User: The target is a polymerase nucleotidyl transferase domain-containing protein from Alphaproteobacteria, possibly just one domain of it.

Target sequence: MTRDELLVKLRELKPWLEEQGIVNVRLFGSYARDEAGPDSDVDLLVEVVKPLGFRFFGVERELGDRLGARVEMGTRDEMPRLLWKVVSRDAVNV

Starting nanobody: QVQLVESGGGLVQPGRSLRLSCAASGYLKFIRQMAWYRQAPGKQRELVASILTDGETQYADSVKGRFTISRDNGKNTVYLQMNSLKPEDTAVYYCNVNQRDYWGQGTQVTVSS

Backbone model:
Amino acid sequence: MTRDELLVKLRELKPWLEEQGIVNVRLFGSYARDEAGPDSDVDLLVEVVKPLGFRFFGVERELGDRLGARVEMGTRDEMPRLLWKVVSRDAVNV
Amino acid sequence: QVQLVESGGGLVQPGRSLRLSCAASGYLKFIRQMAWYRQAPGKQRELVASILTDGETQYADSVKGRFTISRDNGKNTVYLQMNSLKPEDTAVYYCNVNQRDYWGQGTQVTVSS
Repeated sequence: MTRDELLVKLRELKPWLEEQGIVNVRLFGSYARDEAGPDSDVDLLVEVVKPLGFRFFGVERELGDRLGARVEMGTRDEMPRLLWKVVSRDAVNV
Repeated sequence: QVQLVESGGGLVQPGRSLRLSCAASGYLKFIRQMAWYRQAPGKQRELVASILTDGETQYADSVKGRFTISRDNGKNTVYLQMNSLKPEDTAVYYCNVNQRDYWGQGTQVTVSS
């Protein structure tokens, strides 16, 4: 799956993510650089506008099932500071 | 690529306390949750306690009021304070990050009179 194909799928799923309280979705990592291989994760930086608590992991897994790929999703506060500097330059808005 | 190192286990008498520690290292894009699981001989691995980045916690019913999970955000470290230990708490204790299938060697806790 190419970056552009992934972005189309993510944009189709955006209303469902918003229903869960997940907004400002940005793609980063190998997919954002169009360098993804067969085992690459879909790496997403998001904002949460309503509490999900432990339900977050269920939403992450469901998104992965809908995309047919392993998803790793999280917020800026959960990201190491040095990685944030790299991600903030290269991230692609969904 | 993620390494988990558990410590703090031991042999103690019923009613005593132990404090477990786990350090996570390696490449981690996010640390959303840290957790403790345990596995007794002949049993499935079970969740003991978990803690989210915002401090929200969950506990197994069998340990509520006796065990306390905590974390050090700056060091990718999670702790389990185990008070009022019972023989039923005897198990190998494992830490976990983000509910992923990454496991260390664990630390043995044995509670025996």

How does this binder sit?

Expert: All structures and binding outcomes here are computed, not measured. Numbering runs sequentially along each chain, without an antibody scheme.

In the binder's CDR1, K29 forms salt bridges with target D41, D43 and E72, while F30 lies against target F28, E72, M73, G74, E78 and M79. Binder I31 and R32 engage target E78 through a backbone hydrogen bond and a salt bridge, respectively. CDR2 gathers around target F54, and in CDR3, Q99 touches target F57 while R100 sits near the like-charged target R70.

User: The first round is S50I. Is predicted binding better than at the start?

Expert: No, it declines. Either side chain touches target F54, but binder Q99 loses target F57. The bulkier, branched isoleucine may disturb the surrounding fit. The starting design remains the current lead.

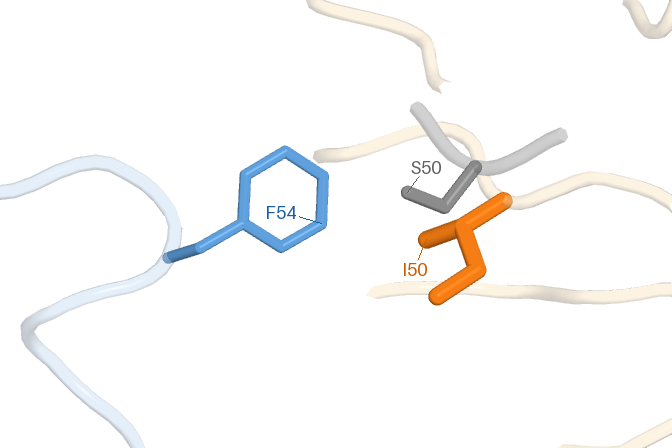
S50I beside target F54, with the old side chain gray, the new one orange and target residues blue. Here and below, any dashes link polar atoms that lie close in one sampled model; only those that persist from model to model count as bonds in the text.

User: What would you expect R32K/D54V/Q99L to do to binding?

Expert: Probably strengthen it, making this the current lead. K32 keeps arginine's packing against target F56, F57 and E78, moves its salt bridge from E78 to E60, and adds a hydrogen bond to the M73 backbone. L99 offers target F57 a greasier partner, while binder position 54 has no steady contact before or after. No edit can be credited alone.

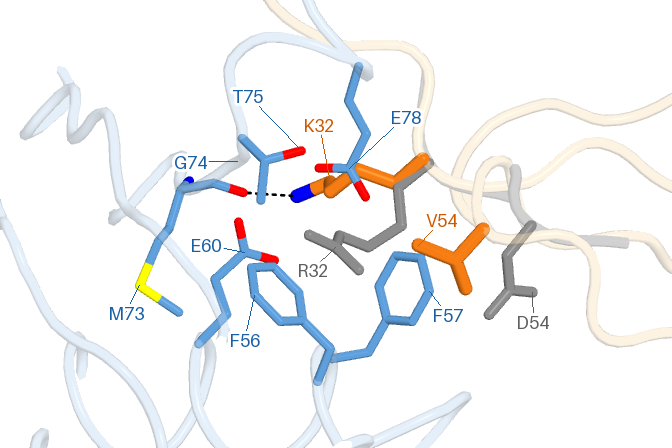
R32K and D54V, with target residues including F56, F57, E60, M73 and E78.

User: Assume L52F is introduced. Is binding predicted to drop?

Expert: No, it is predicted to rise, and the edit joins the current lead. Leucine touches target G53 and F54, whereas phenylalanine also reaches F57. Binder N98 gains target F57 and L99 gains target F54, though binder E56 loses the latter. The added ring plausibly completes an aromatic cluster.

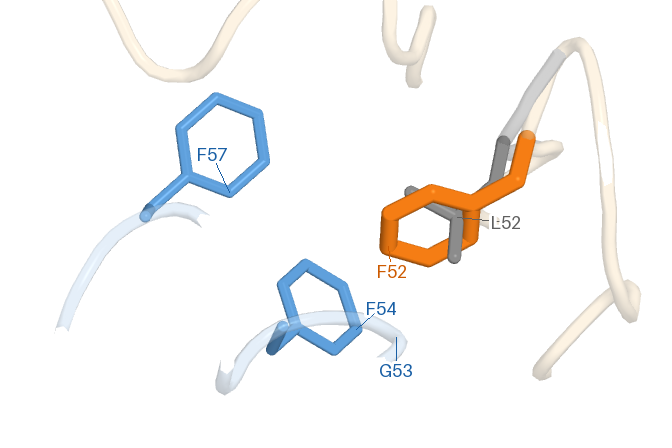
L52F with target G53, F54 and F57.

User: Does L28Y improve predicted binding over the current lead?

Expert: No, the two are about level, so leucine stays. Both side chains only graze target P80 and L83, which may be why the swap matters little.

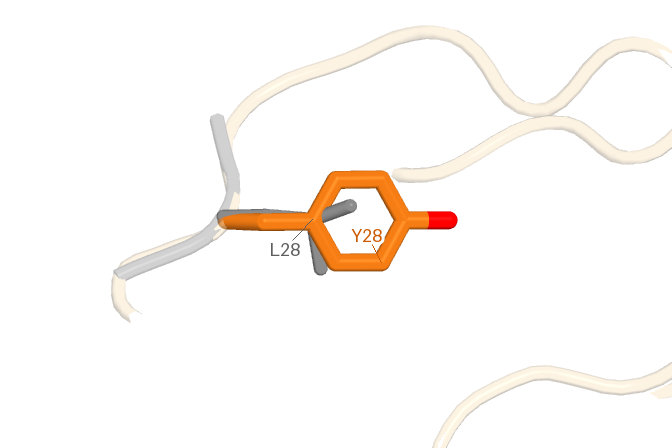
L28Y, with no target residue close enough to draw.

User: What should L28F/Q33M do?

Expert: Probably strengthen binding, and both edits enter the current lead. Binder F28 still only brushes target P80 and L83. M33 rests on target F57 as glutamine did, and binder V54 gains target E78. Nonpolar methionine may suit the aromatic surface better, but neither edit is tested alone.

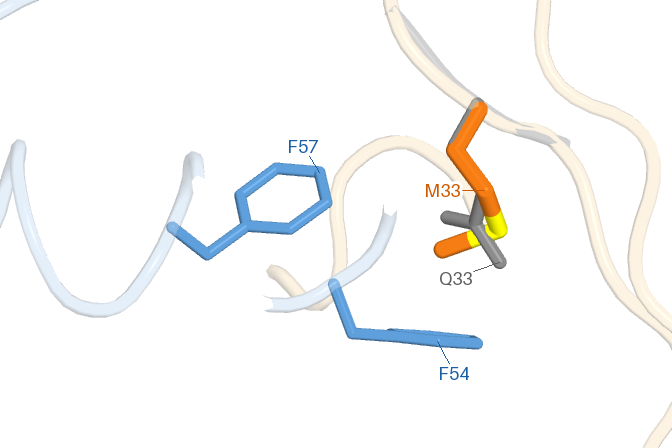
Q33M with target F54 and F57.

User: Suppose the next round brings F30V/S50F/Q58P. Does predicted binding fall?

Expert: Yes, sharply, so the current lead stays. The variant has no reliable pose, leaving its contacts unknown. It replaces the ring lying along target E72 to G74 and alters both S50 and Q58, which flank target F54. Any of these could be responsible.

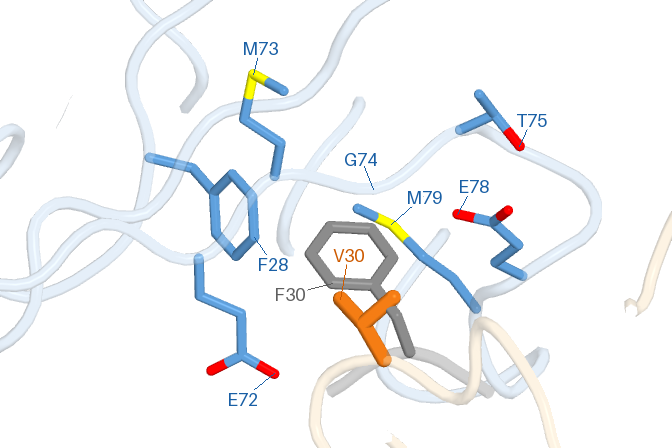
F30V with target residues including F28, M73, G74 and M79.

User: Is F52L/Q58T predicted to bind better than the current lead?

Expert: No, far worse, and it is dropped. Binder L52 retains only target G53, while T58 touches target F54 as glutamine did. Binder M33 gains target F54, but N98 loses target F57 and V54 loses target E78. Removing the ring is a plausible cause, given the earlier L52F result, though Q58T may contribute.

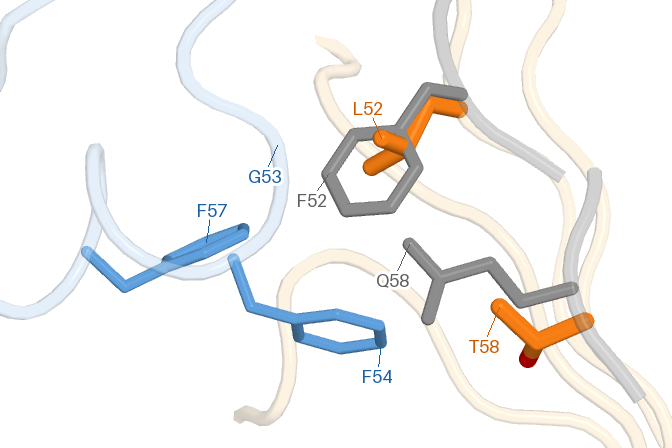
F52L and Q58T with target G53, F54 and F57.

User: What do you expect from F28V/F52I/R100N?

Expert: Much weaker predicted binding, so none is kept. Binder V28 remains peripheral, and N100 removes the like charge near target R70 without making a steady contact. Binder I52 falls short of target F57, and S50 loses target F54. Binder V54 shifts from target P51 and E78 to target V48, with backbone hydrogen bonds to target L52 and G53. Those gains apparently cannot offset the losses.

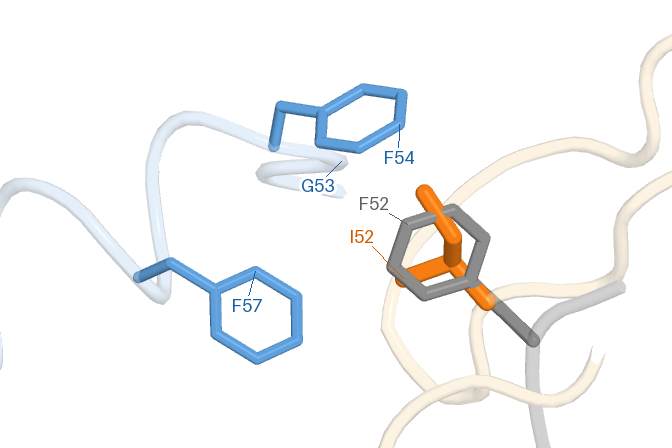
F52I with target G53, F54 and F57.

User: If F30T/F52V is introduced, is a drop predicted?

Expert: Yes, a large one, and the current lead stands. No dependable pose emerges. Small, branched side chains replace the rings that meet target M79 and F57, respectively, probably leaving both patches underfilled, though their effects cannot be separated.

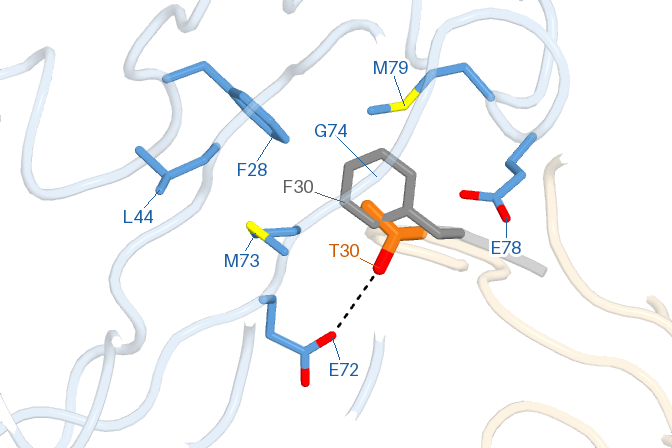
F30T with target residues including F28, L44, M73 and M79.

User: Does I31V/K32I/R100K improve on the current lead in the predictions?

Expert: No, binding declines, and the edits are discarded. V31 preserves the backbone hydrogen bond to target E78. I32 keeps the packing but cannot make lysine's salt bridge to target E60 or its hydrogen bond to target M73, a plausible cost. K100 leaves target R70 and only skims E60. Binder M33 gains target F54, while V54 loses target P51.

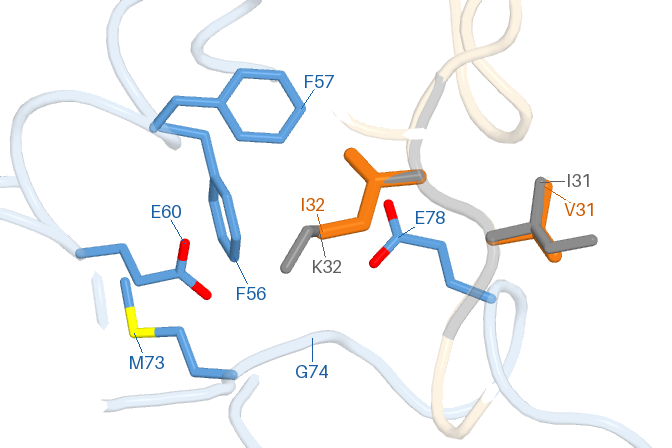
K32I and I31V with target residues including F57, E60, M73 and E78.

User: What would F30L/F52W/N98G do?

Expert: Probably weaken binding greatly, so the current lead is unchanged. The pose is too uncertain to read. These edits shrink the side chain beside target M79, enlarge the ring beside target F54 and remove a side chain touching target F57, so tryptophan cannot be judged separately.

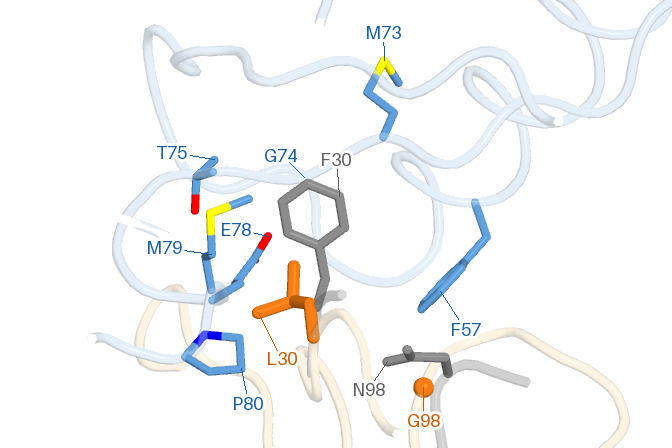
F30L and N98G laid onto the earlier design's pose, with target residues including F57, M73 and M79.

User: Assume E56R. Is binding predicted to drop?

Expert: No, it is predicted to stay about level, and glutamate is retained. Neither side chain holds a steady target contact, which likely explains why reversing the charge does so little.

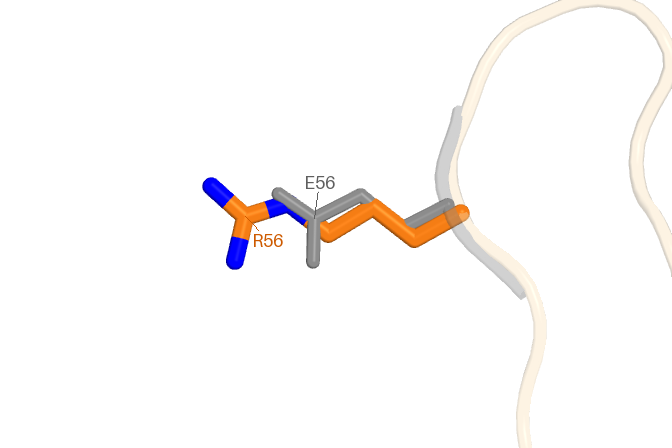
E56R, with no target residue near enough to show.

User: Does F52H bind better than the current lead, as modelled?

Expert: No, far worse, so phenylalanine stays. Histidine keeps target G53 and F54 and hydrogen bonds to the G53 backbone, but misses F57. Binder M33 and E56 gain target F54, E56 with a hydrogen bond to its backbone. However, binder V54, N98 and L99 lose target E78, F57 and F54, respectively. A smaller, polar ring seems unable to hold the cluster together.

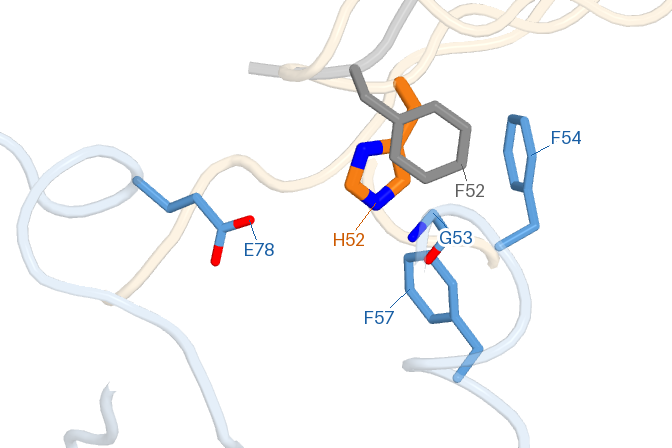
F52H with target G53, F54, F57 and E78.

User: What effect would you expect from S50R?

Expert: Probably much weaker binding, and serine is kept. Arginine still touches target F54, but binder F52 loses target F57 and Q58 loses target F54. As with isoleucine, extra bulk may displace neighboring contacts, and here it brings a charge to a nonpolar patch.

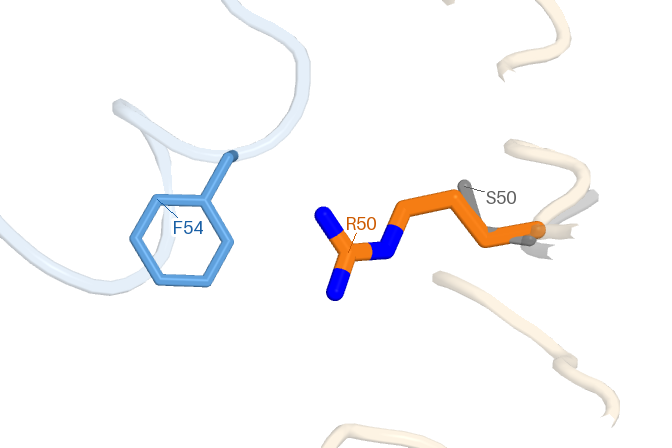
S50R beside target F54.

User: Suppose Y27L/F30L/S50N goes in. Does predicted binding fall?

Expert: Yes, steeply, so it is set aside. Binder position 27 loses its faint touch on target L83, and L30 keeps only target E78 and M79. N50 still meets target F54. Binder K29 loses its packing on target E72, I31 its backbone hydrogen bond, and F52 its reach to target F57. Binder M33 gains target F54 and V54 gains target D77. The pattern suggests a loosened CDR1, without isolating one cause.

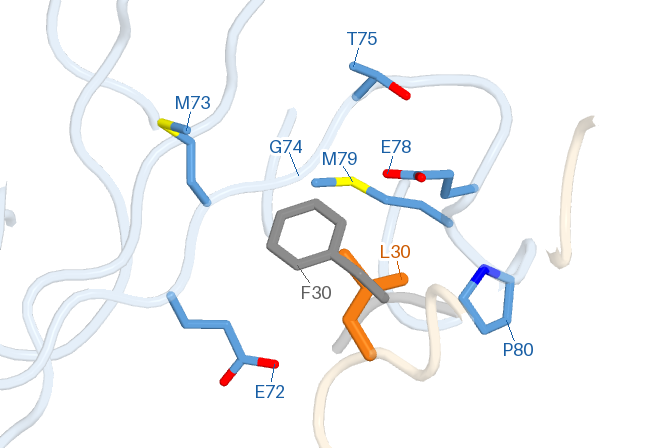
F30L with target residues including E72, M73, G74, E78 and M79.

User: Is K29F predicted to improve on the current lead?

Expert: No, binding declines, and lysine stays. Phenylalanine keeps the packing on target D43, E72 and L83 and adds target F28, but forfeits the salt bridges to D41, D43 and E72. This acidic pocket appears to value positive charge over extra nonpolar contact.

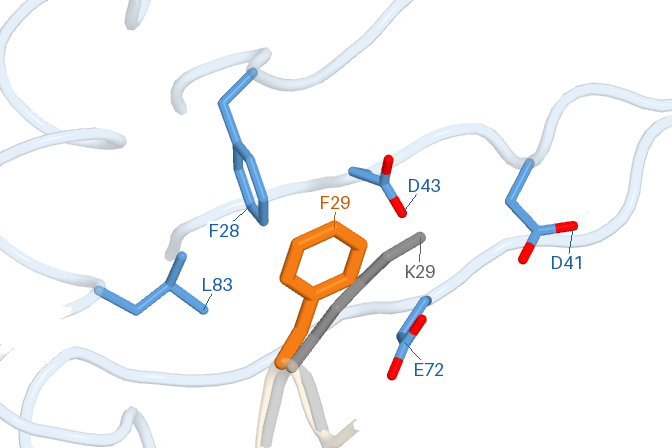
K29F with target F28, D41, D43, E72 and L83.

User: What should F30L/I31Y/L99M do to binding?

Expert: Probably weaken it greatly, so nothing is carried forward. No trustworthy pose is found. The edits remove the binder's F30 ring, enlarge the residue whose backbone bonds to target E78, and alter a partner of target F54 and F57. Their individual costs are unknown.

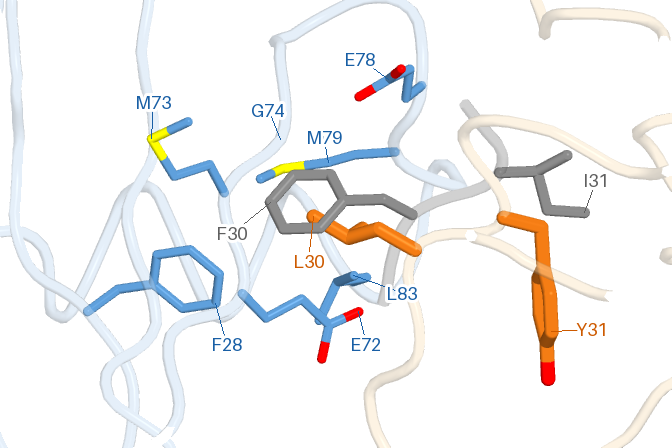
F30L and I31Y with target residues including F28, M73, E78 and M79.

User: Assume F52L/L99N. Is a drop predicted?

Expert: Yes, a large one, leaving the current lead in place. Binder L52 keeps target G53 and F54 but not F57, and polar N99 has no steady contact where leucine touched both rings. Binder N98 also loses target F57, and V54 loses target P51 and E78. Although binder M33 and E56 gain target F54, the nonpolar cluster seems badly depleted.

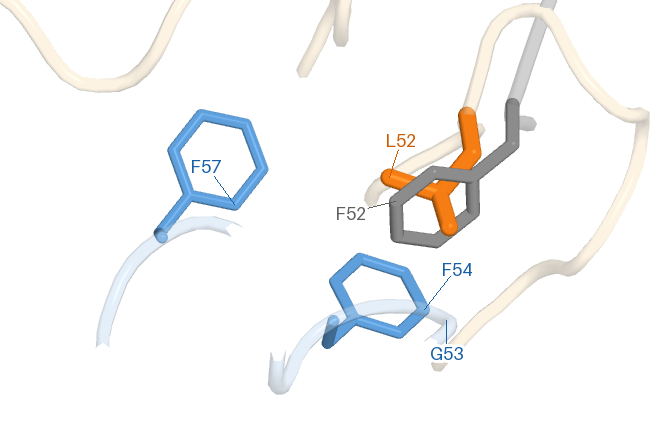
F52L with target G53, F54 and F57.

User: Which design comes out best overall?

Expert: The one carrying L28F/R32K/Q33M/L52F/D54V/Q99L. It is predicted to bind far better than the start, with a confidently modelled interface.

Final sequence: QVQLVESGGGLVQPGRSLRLSCAASGYFKFIKMMAWYRQAPGKQRELVASIFTVGETQYADSVKGRFTISRDNGKNTVYLQMNSLKPEDTAVYYCNVNLRDYWGQGTQVTVSS

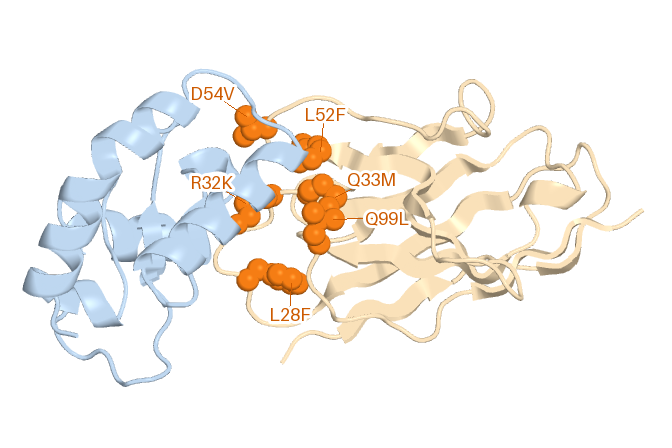
The whole final complex, with the target pale blue, the binder pale orange and side chains that differ from the start as orange spheres.

User: What does this target want from a binder?

Expert: The predictions favor nonpolar packing around target F54 and F57. Phenylalanine at binder position 52 has the clearest support, beating both leucine and histidine in single edits. Binder M33 and L99 add to that surface, though they arrive alongside other edits. Binder position 50 appears to need a small side chain such as serine.

In CDR1, the predictions favor lysine at 29 for target D41, D43 and E72, and probably at 32 for target E60 and the M73 backbone. They also favor keeping binder F30 and the backbone hydrogen bond from position 31 to target E78. Every variant replacing F30 fares far worse, although each carries other edits too.

Binder positions 28 and 56 look tolerant of the single swaps tried. The predictions argue against shrinking either ring at 30 or 52, adding bulk at 50, or removing the positive charges that face the target's acidic residues.